Minibinder design against an actinomycete nuclear transport factor 2 family protein

The site on this nuclear transport factor 2 family protein from Actinomycetes poses a mixed chemical problem. An arginine-rich helix lies beside strands and proline-rich loops, so a binder must accommodate positive charge, backbone polar groups and nonpolar surface together. The starting binder is a helical protein of 71 residues.

Target sequence: MADTLRPQDDRVTLVRTFYRALADRDSAALEGLVAKAFSPEVTLVLPDSLPYGGTVTGAGRLARMFGRMASSPVRVGPVGPVVTAIVDGGDRIGAQLEFDWYPPGSPHALSTGALELWTFDGDGLVREIRAYYWDTAACAALVPTTDS

Starting binder: PTREEVLKEIEEIRKGKDTPAQLFEIALDYVHVFSQGESTAEEMREVFAKIKENGGNPPFIDAILKAALAQ

This is the structural model for those sequences.
């Protein structure tokens, strides 16, 4: 029966729970999800054109990063993500997001979004999250240039 | 993360080995340490200088520092 061969509902639930924990600023829930459901070798891949672009490797680093993004007294980057669509491709899940994006220390956000592609390994653990921003140029333009 | 764990991350910053994303994570970890009263403004400036020396985007890192010190 097709339902017994598709663990994708559990994976979609994981993805939705993750973004809810981010939006709720629940650092403990985020850290717990990473510990339980992410590969030790997991990567987060962020657009290279952003000042925080590139790859973060390791479940420990990701748990700290997500926890700090949820609870940091300095707002920076994406805040309050809302899932607006899920594309369930089995071992890959696309999450369409809307969020406010803050340059560091600014009270003013850009309303924008991203598609984040979640890739699961053969053990069902999260192996990669790759972020595709709607408009990286708009985000980068809000960050001061040299000597600001 | 504890102050000791973050300081170990800072000692392990390697030129060309840590991406801007990883350096951002370290910066946020140290903002947390500072917010807990476990560091001084001078120590934070030193850490953030090391982040910039190792590939952190200077105006971005400086803006985070300024925001954290204004807390």
């Amino acid at each position: 029966m097709a339902d017994t061969l598709r663990p994708q509902d559990d994976r979609v639930t994981l993805v939705r729970t993750f973004y809810r924990a981010l939006a709720d600023r629940d650092s403990a829930a985020l850290e717990g999800l990473v510990a339980k459901a992410f590969s030790p070798e997991v990567t987060l891949v962020l657009p290279d054109s952003l000042p925080y672009g590139g790859t973060v490797t390791g479940a420990g680093r990701l748990a700290r990063m997500f926890g700090r993004m949820a609870s940091s007294p300095v707002r920076v980057g994406p805040v309050g993500p809302v899932v607006t669509a899920i594309v369930d491709g089995g071992d890959r899940i696309g999450a369409q997001l809307e969020f406010d994006w803050y340059p560091p220390g600014s009270p003013h956000a850009l309303s924008t979004g991203a598609l984040e592609l979640w890739t699961f390994d053969g053990d069902g653990l999260v192996r990669e999250i790759r972020a595709y921003y709607w408009d990286t140029a708009a985000c980068a333009a809000l960050v001061p240039t040299t000597d600001s | 993360p504890t102050r000791e764990e973050v300081l170990k991350e800072i000692e392990e910053i390697r030129k060309g080995k840590d991406t801007p994303a990883q350096l951002f994570e370290i910066a946020l970890d140290y903002v947390h340490v500072f917010s807990q009263g476990e560091s001084t403004a001078e120590e934070m400036r030193e850490v953030f200088a090391k982040i910039k020396e190792n590939g952190g985007n200077p105006p971005f890192i400086d803006a985070i520092l300024k925001a954290a010190l204004a807390q």

All structures and binding effects here are computed, and no binder has been made or tested. Each trial applies substitutions to the best binder so far, the current lead, and is compared with it.

Trial 1. The binder with E9I, Q22E and I64L is predicted to outbind the starting design. In helix 2, E22 keeps the glutamine's hydrogen bond to the backbone of target T57 and adds a salt bridge and a backbone hydrogen bond to target R61. In helix 4, L64 reaches target V74 as well as P104, while I9 in helix 1 gives up a salt bridge to target R64. Better charge pairing and nonpolar contact plausibly outweigh that loss. All three substitutions carry forward.

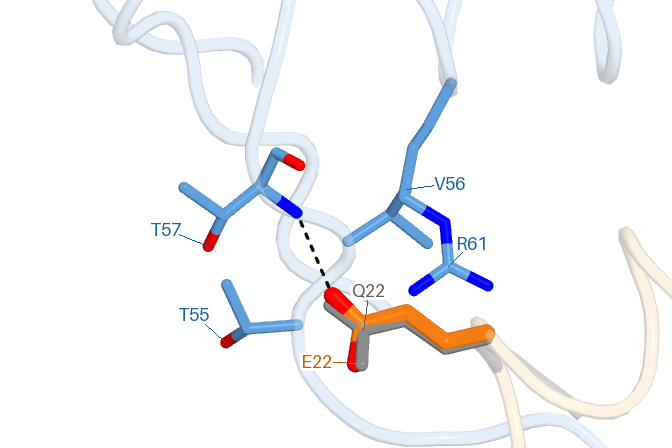
Q22E beside target T55, V56, T57 and R61, with the old side chain gray, the new one orange and target residues blue. Each close-up shows one of several predicted models, with close polar atoms joined by dashes; the discussion ignores those that don't recur across predictions.

Trial 2. Scored P20A, A21V and I26R, all in helix 2. Predicted verdict: large loss. A20 still meets target Y52. V21 keeps alanine's backbone hydrogen bond to target G53 and spreads onto L46, T55, V56 and M65, but binder E22 loses its bond to target T57. R26 brings positive charge close to target R61. Crowding and repulsion are both plausible causes.

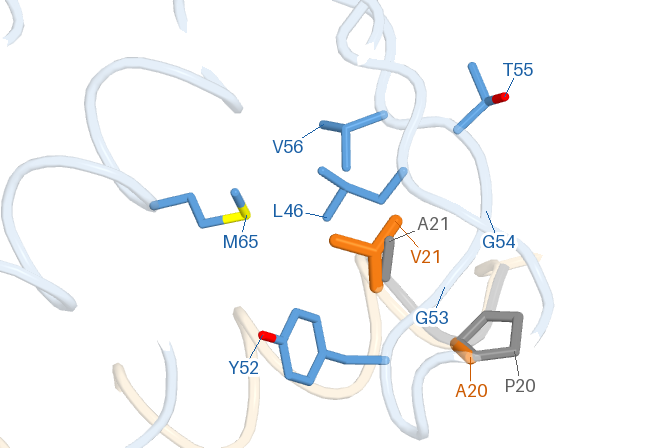
A21V and P20A with target L46, Y52, G53 to V56 and M65.

Trial 3. Swapped into the current lead, A21Q, F24V and E25D are predicted to impair binding severely. No reliable complex emerges, so the new contacts are unknown. In the lead, F24 lies against target Y52, M65, M69 and V76, and E25 pairs with target R61 and R64. Shorter side chains may fail to reach these partners.

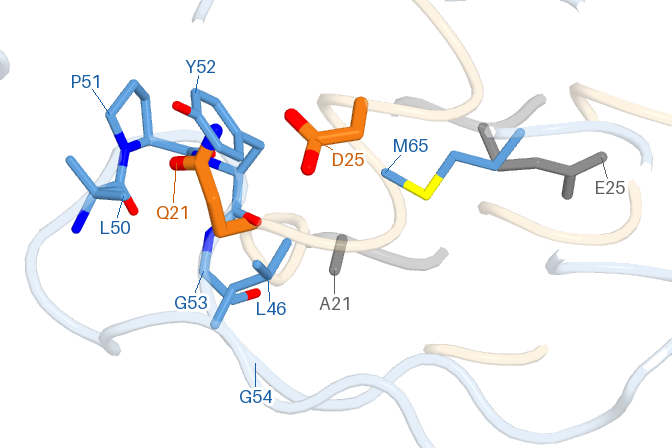
A21Q and E25D laid onto the earlier pose, near target L46, L50 to G54 and M65.

Trial 4. If the binder undergoes L28F, S35D and L64N, its complex is expected to form far less readily. In helix 2, F28 trades target M69 for R68 and S72, and D35 loses serine's contact with target P73. N64 leaves target V74 and P104. Polar replacements probably suit this nonpolar loop surface poorly.

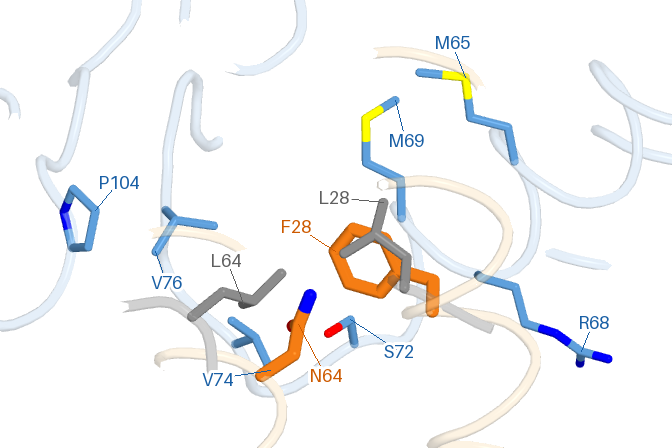
L28F and L64N with target M65, R68, M69, S72, V74, V76 and P104.

Trial 5. The binder with P20A, E22L and I26F falls far short of the current lead in predicted binding. Leucine cannot reproduce E22's salt bridge to target R61 or its side-chain hydrogen bond to T57, and binder D18 also loses R61. A20 retains target Y52, and F26, like isoleucine, only grazes R61. The lost polar contacts are the likeliest explanation.

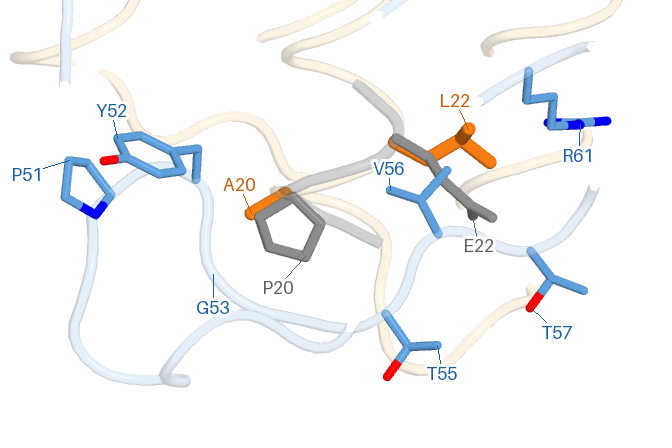
E22L and P20A with target P51 to G53, T55 to T57 and R61.

Trial 6. Scored K15A, Q36K and E43D. Predicted verdict: gain. These positions, in helices 1, 2 and 3, make no lasting contact with the target before or after. Binder E25 settles against target R64, but the contacts do little to explain the result. All three substitutions join the current lead.

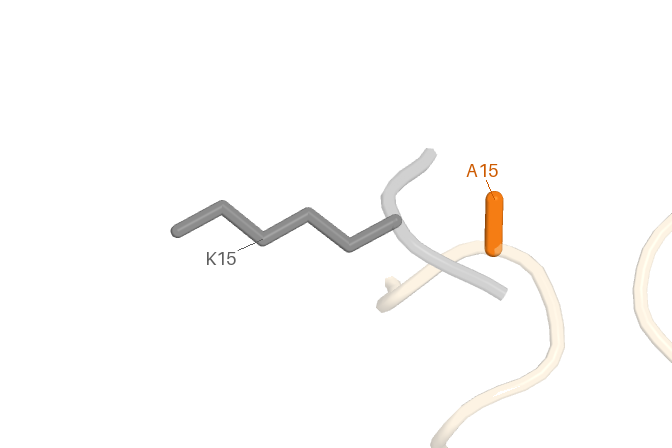
K15A, with no target residue near enough to draw.

Trial 7. Introducing T19D and D29Q sharply weakens modelled binding. T19, in the loop before helix 2, hydrogen-bonds to the backbone of target T55, and D29 forms a salt bridge with target R68. Neither replacement holds a contact. The binder shifts, and its links from D18 to target R61 and from A21 to target G53 break, suggesting that one or both original residues help position helix 2.

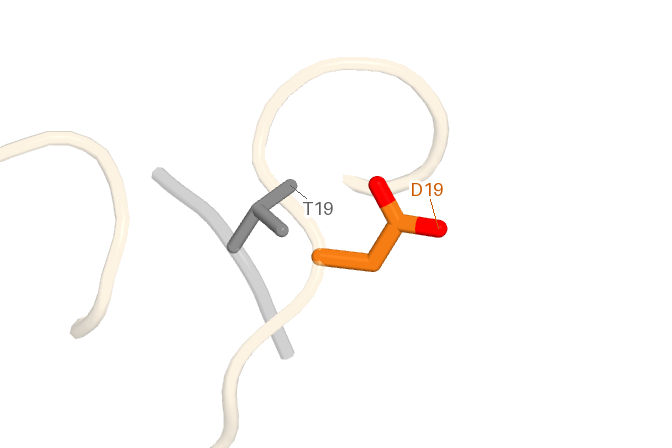
T19D, with the old binder laid onto the new pose and no target residue near enough to draw.

Trial 8. With E25K and F60L, the complex is expected to form much less readily. K25 touches target Y52 and M65, but its reversed charge cannot pair with R61 and R64. In helix 4, the smaller L60 keeps target P51 and P104 while losing the ring's contacts with Y52, V76 and V143. Binder T19 and A21 also lose their hydrogen bonds to the target. Either substitution could be responsible.

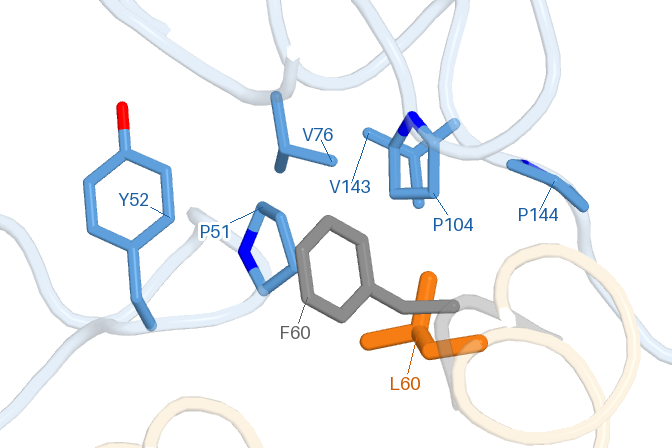
F60L among target P51, Y52, V76, P104, V143 and P144.

Trial 9. The binder with D18E, E25G and P59A is predicted to underperform the current lead. E18 preserves the loop's salt bridge to target R61, and A59 in helix 4 touches target T146 as well as T145. G25 drops the salt bridges to target R61 and R64 and may loosen helix 2. Binder D29 picks up R64, perhaps cushioning the loss.

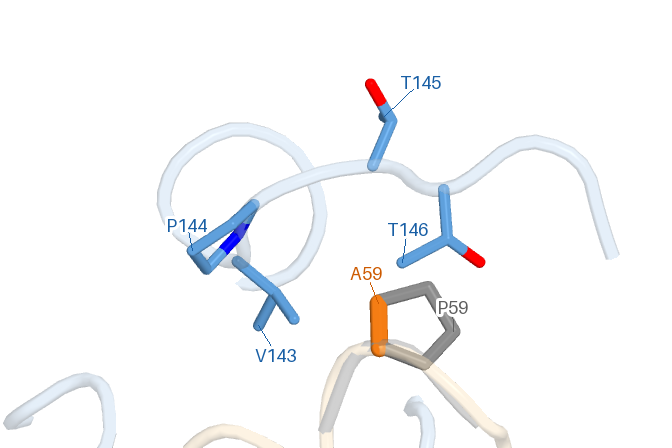
P59A beside target V143, P144, T145 and T146.

Trial 10. Scored A21F and L64A. Predicted verdict: large loss. The variant cannot be placed on the target with confidence. A ring may not fit where A21 sits against target G53 and G54, and alanine is probably too short to replace L64 against target V74 and P104.

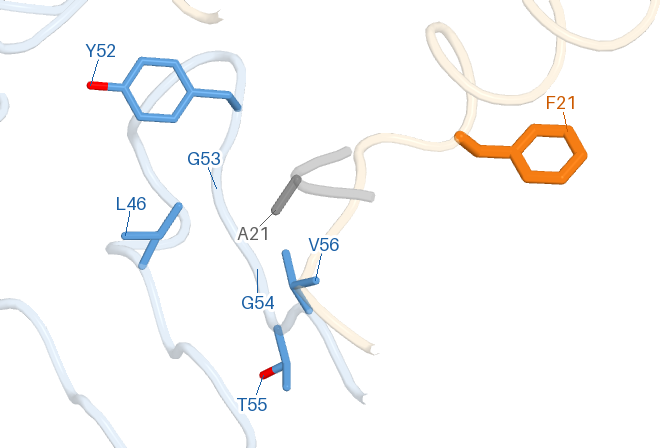
A21F laid onto the earlier pose, near target L46 and Y52 to V56.

Trial 11. Swapped into the current lead, A21R, E25M and P59L greatly impair predicted binding. The binding position is again too uncertain to assign contacts. R21 adds bulk and positive charge while M25 removes the acid that pairs with target R61 and R64, a seemingly poor match for this site. The effect of replacing P59, which rests on target T145, is unclear.

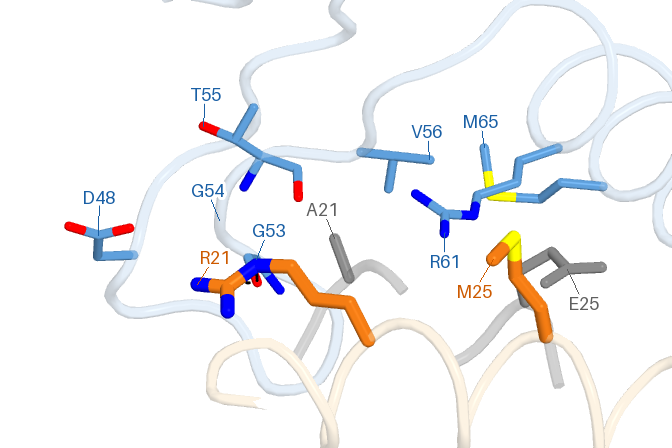
A21R and E25M with target D48, G53 to V56, R61 and M65.

Trial 12. If the binder undergoes D18F and K50A, its complex is expected to form more readily. F18 lies against target R61 in place of aspartate's salt bridge, and aromatic rings can interact favorably with arginine. Position 50, in helix 3, stays clear of the target. The gain comes despite binder E22 losing its salt bridge and backbone bond to R61, and binder P20 losing target Y52. The ring is a plausible but unproven cause, and both substitutions are kept.

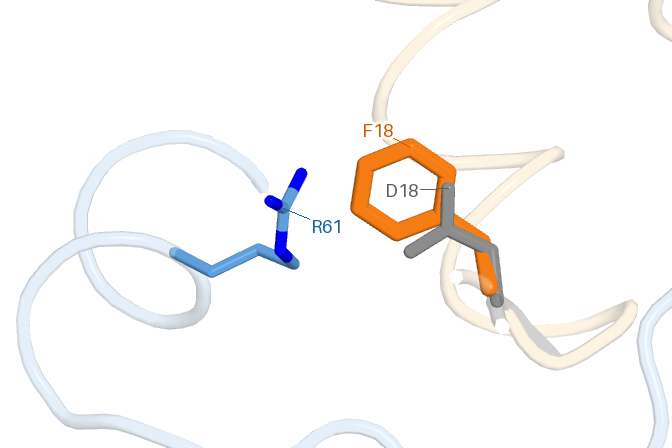
D18F beside target R61.

Trial 13. The binder with F18L, N57E and A68V roughly matches the current lead in predicted binding. L18 only brushes target R61, but binder E12 forms a salt bridge to it. E57, in the loop before helix 4, keeps asparagine's contact with target P51, and V68 in helix 4 meets target V74 more fully than alanine does. Gains and losses may cancel, and the lead is unchanged.

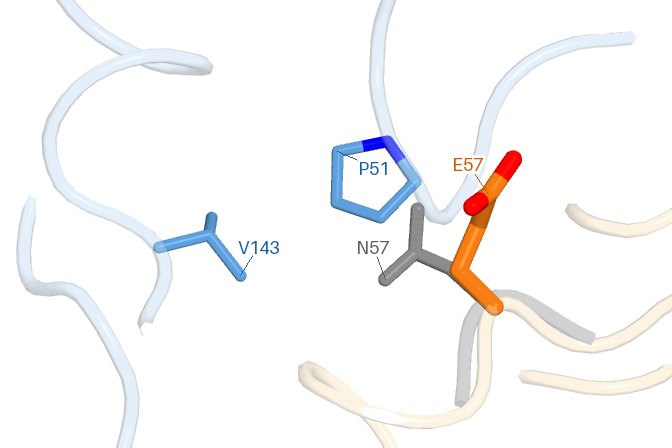
N57E beside target P51 and V143.

Trial 14. Scored L28Y, P59A and F60Y. Predicted verdict: large loss. Where L28 now only skims the target, Y28 presses against target R68, M69, S72 and V76 and hydrogen-bonds to S72 and the V74 backbone. A59 keeps proline's contacts. Y60, however, loses target V76 and V143, and binder F24 and V31 lose target M65 and P73. The tyrosines may disturb the nonpolar fit more than the new bonds can repay.

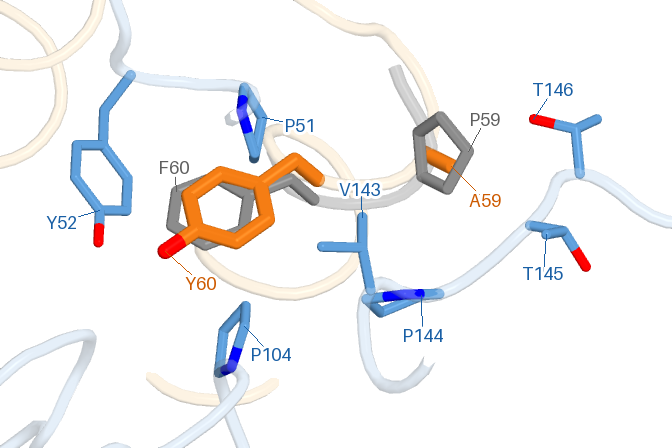
F60Y and P59A with target P51, Y52, P104 and V143 to T146.

Trial 15. Introducing A21L and F24M weakens modelled binding. L21 reaches further than alanine, to target residues including L44, L46 and M65, but loses the backbone hydrogen bond to G53. Binder E22 also loses its bond to target T57. M24 keeps target Y52 and V76 but not M65. The extra bulk at 21 may pry the binder from the target backbone.

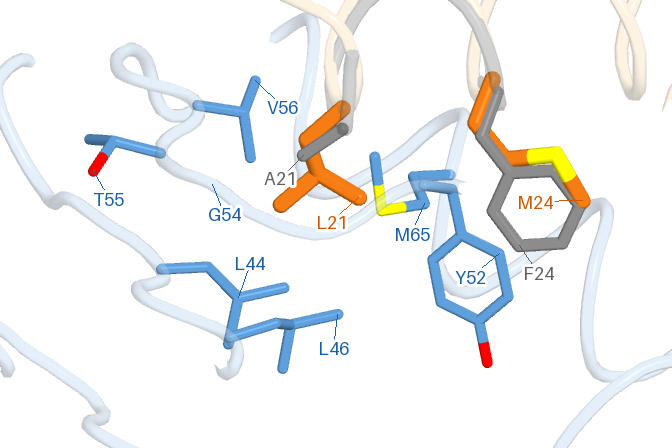
A21L and F24M with target L44, L46, Y52, G54 to V56 and M65.

Trial 16. With A21E, E25M and L28R, the complex is expected to form far less readily. E21 replaces the bond to target G53 with bonds to the G54 and T55 backbone, and R28 bonds to the backbone of target V76. M25 still touches target R61 and M65 but cannot form salt bridges. Binder F18 loses target R61, and binder T19 its bond to target T55. New salt bridges from binder E22 and D29 apparently cannot compensate.

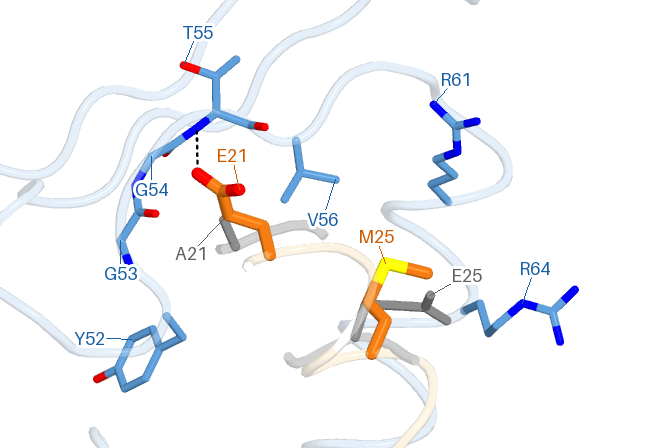
A21E and E25M with target Y52 to V56, R61 and R64.

Trial 17. The binder with A21Q, I26L and F60I is predicted to underperform the current lead. Q21 hydrogen-bonds to target R61 and the Y52 and G53 backbone, but binder F18 and T19 again lose their holds on target R61 and T55. L26 gives up a marginal contact with R61. I60 retains target P104 and V143 but loses P51, Y52 and V76, probably because it covers less surface than the ring.

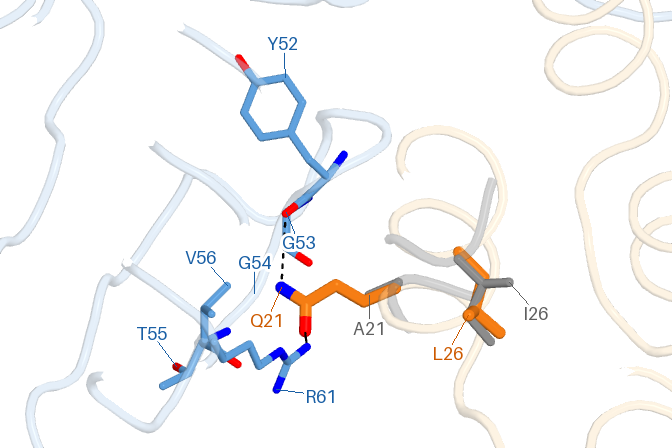
A21Q and I26L, with the old binder laid onto the new pose, near target Y52 to V56 and R61.

The best design is the binder from trial 12, carrying E9I, K15A, D18F, Q22E, Q36K, E43D, K50A and I64L. Its predicted binding is far better than the starting design's, and its interface is modelled with confidence.

Final binder: PTREEVLKIIEEIRAGKFTPAELFEIALDYVHVFSKGESTAEDMREVFAAIKENGGNPPFIDALLKAALAQ

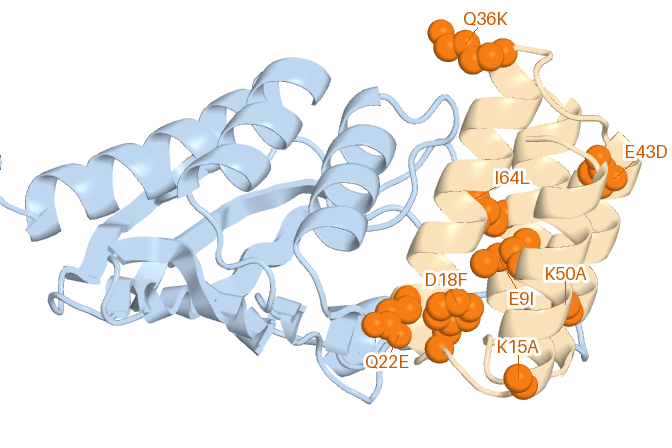
The final complex, with the target pale blue, the binder pale orange and side chains that differ from the start as orange spheres.

Every trial combines substitutions, so preferences at single positions are inferences. The predictions favor a binder that meets the target's backbone closely, with T19 bonding to target T55, a small A21 bonding to G53, and E22 bonding to T57. Facing the arginines, they favor E25 for target R61 and R64, and D29 for R68. Position 18 needs no acid, and phenylalanine against R61 suits it.

On the nonpolar surface, the predictions favor F24 against target Y52, M65 and V76, F60 against P51, Y52, V76, P104 and V143, and L64 against V74 and P104. They disfavor anything larger than alanine at binder position 21, losing the glutamate at 22 or 25, positive charge at 25 or 26, bulkier residues at 28, replacing either F24 or F60, and a small or polar residue at 64. Added contacts tend not to pay when they displace the backbone hydrogen bonds and nonpolar fit already in place.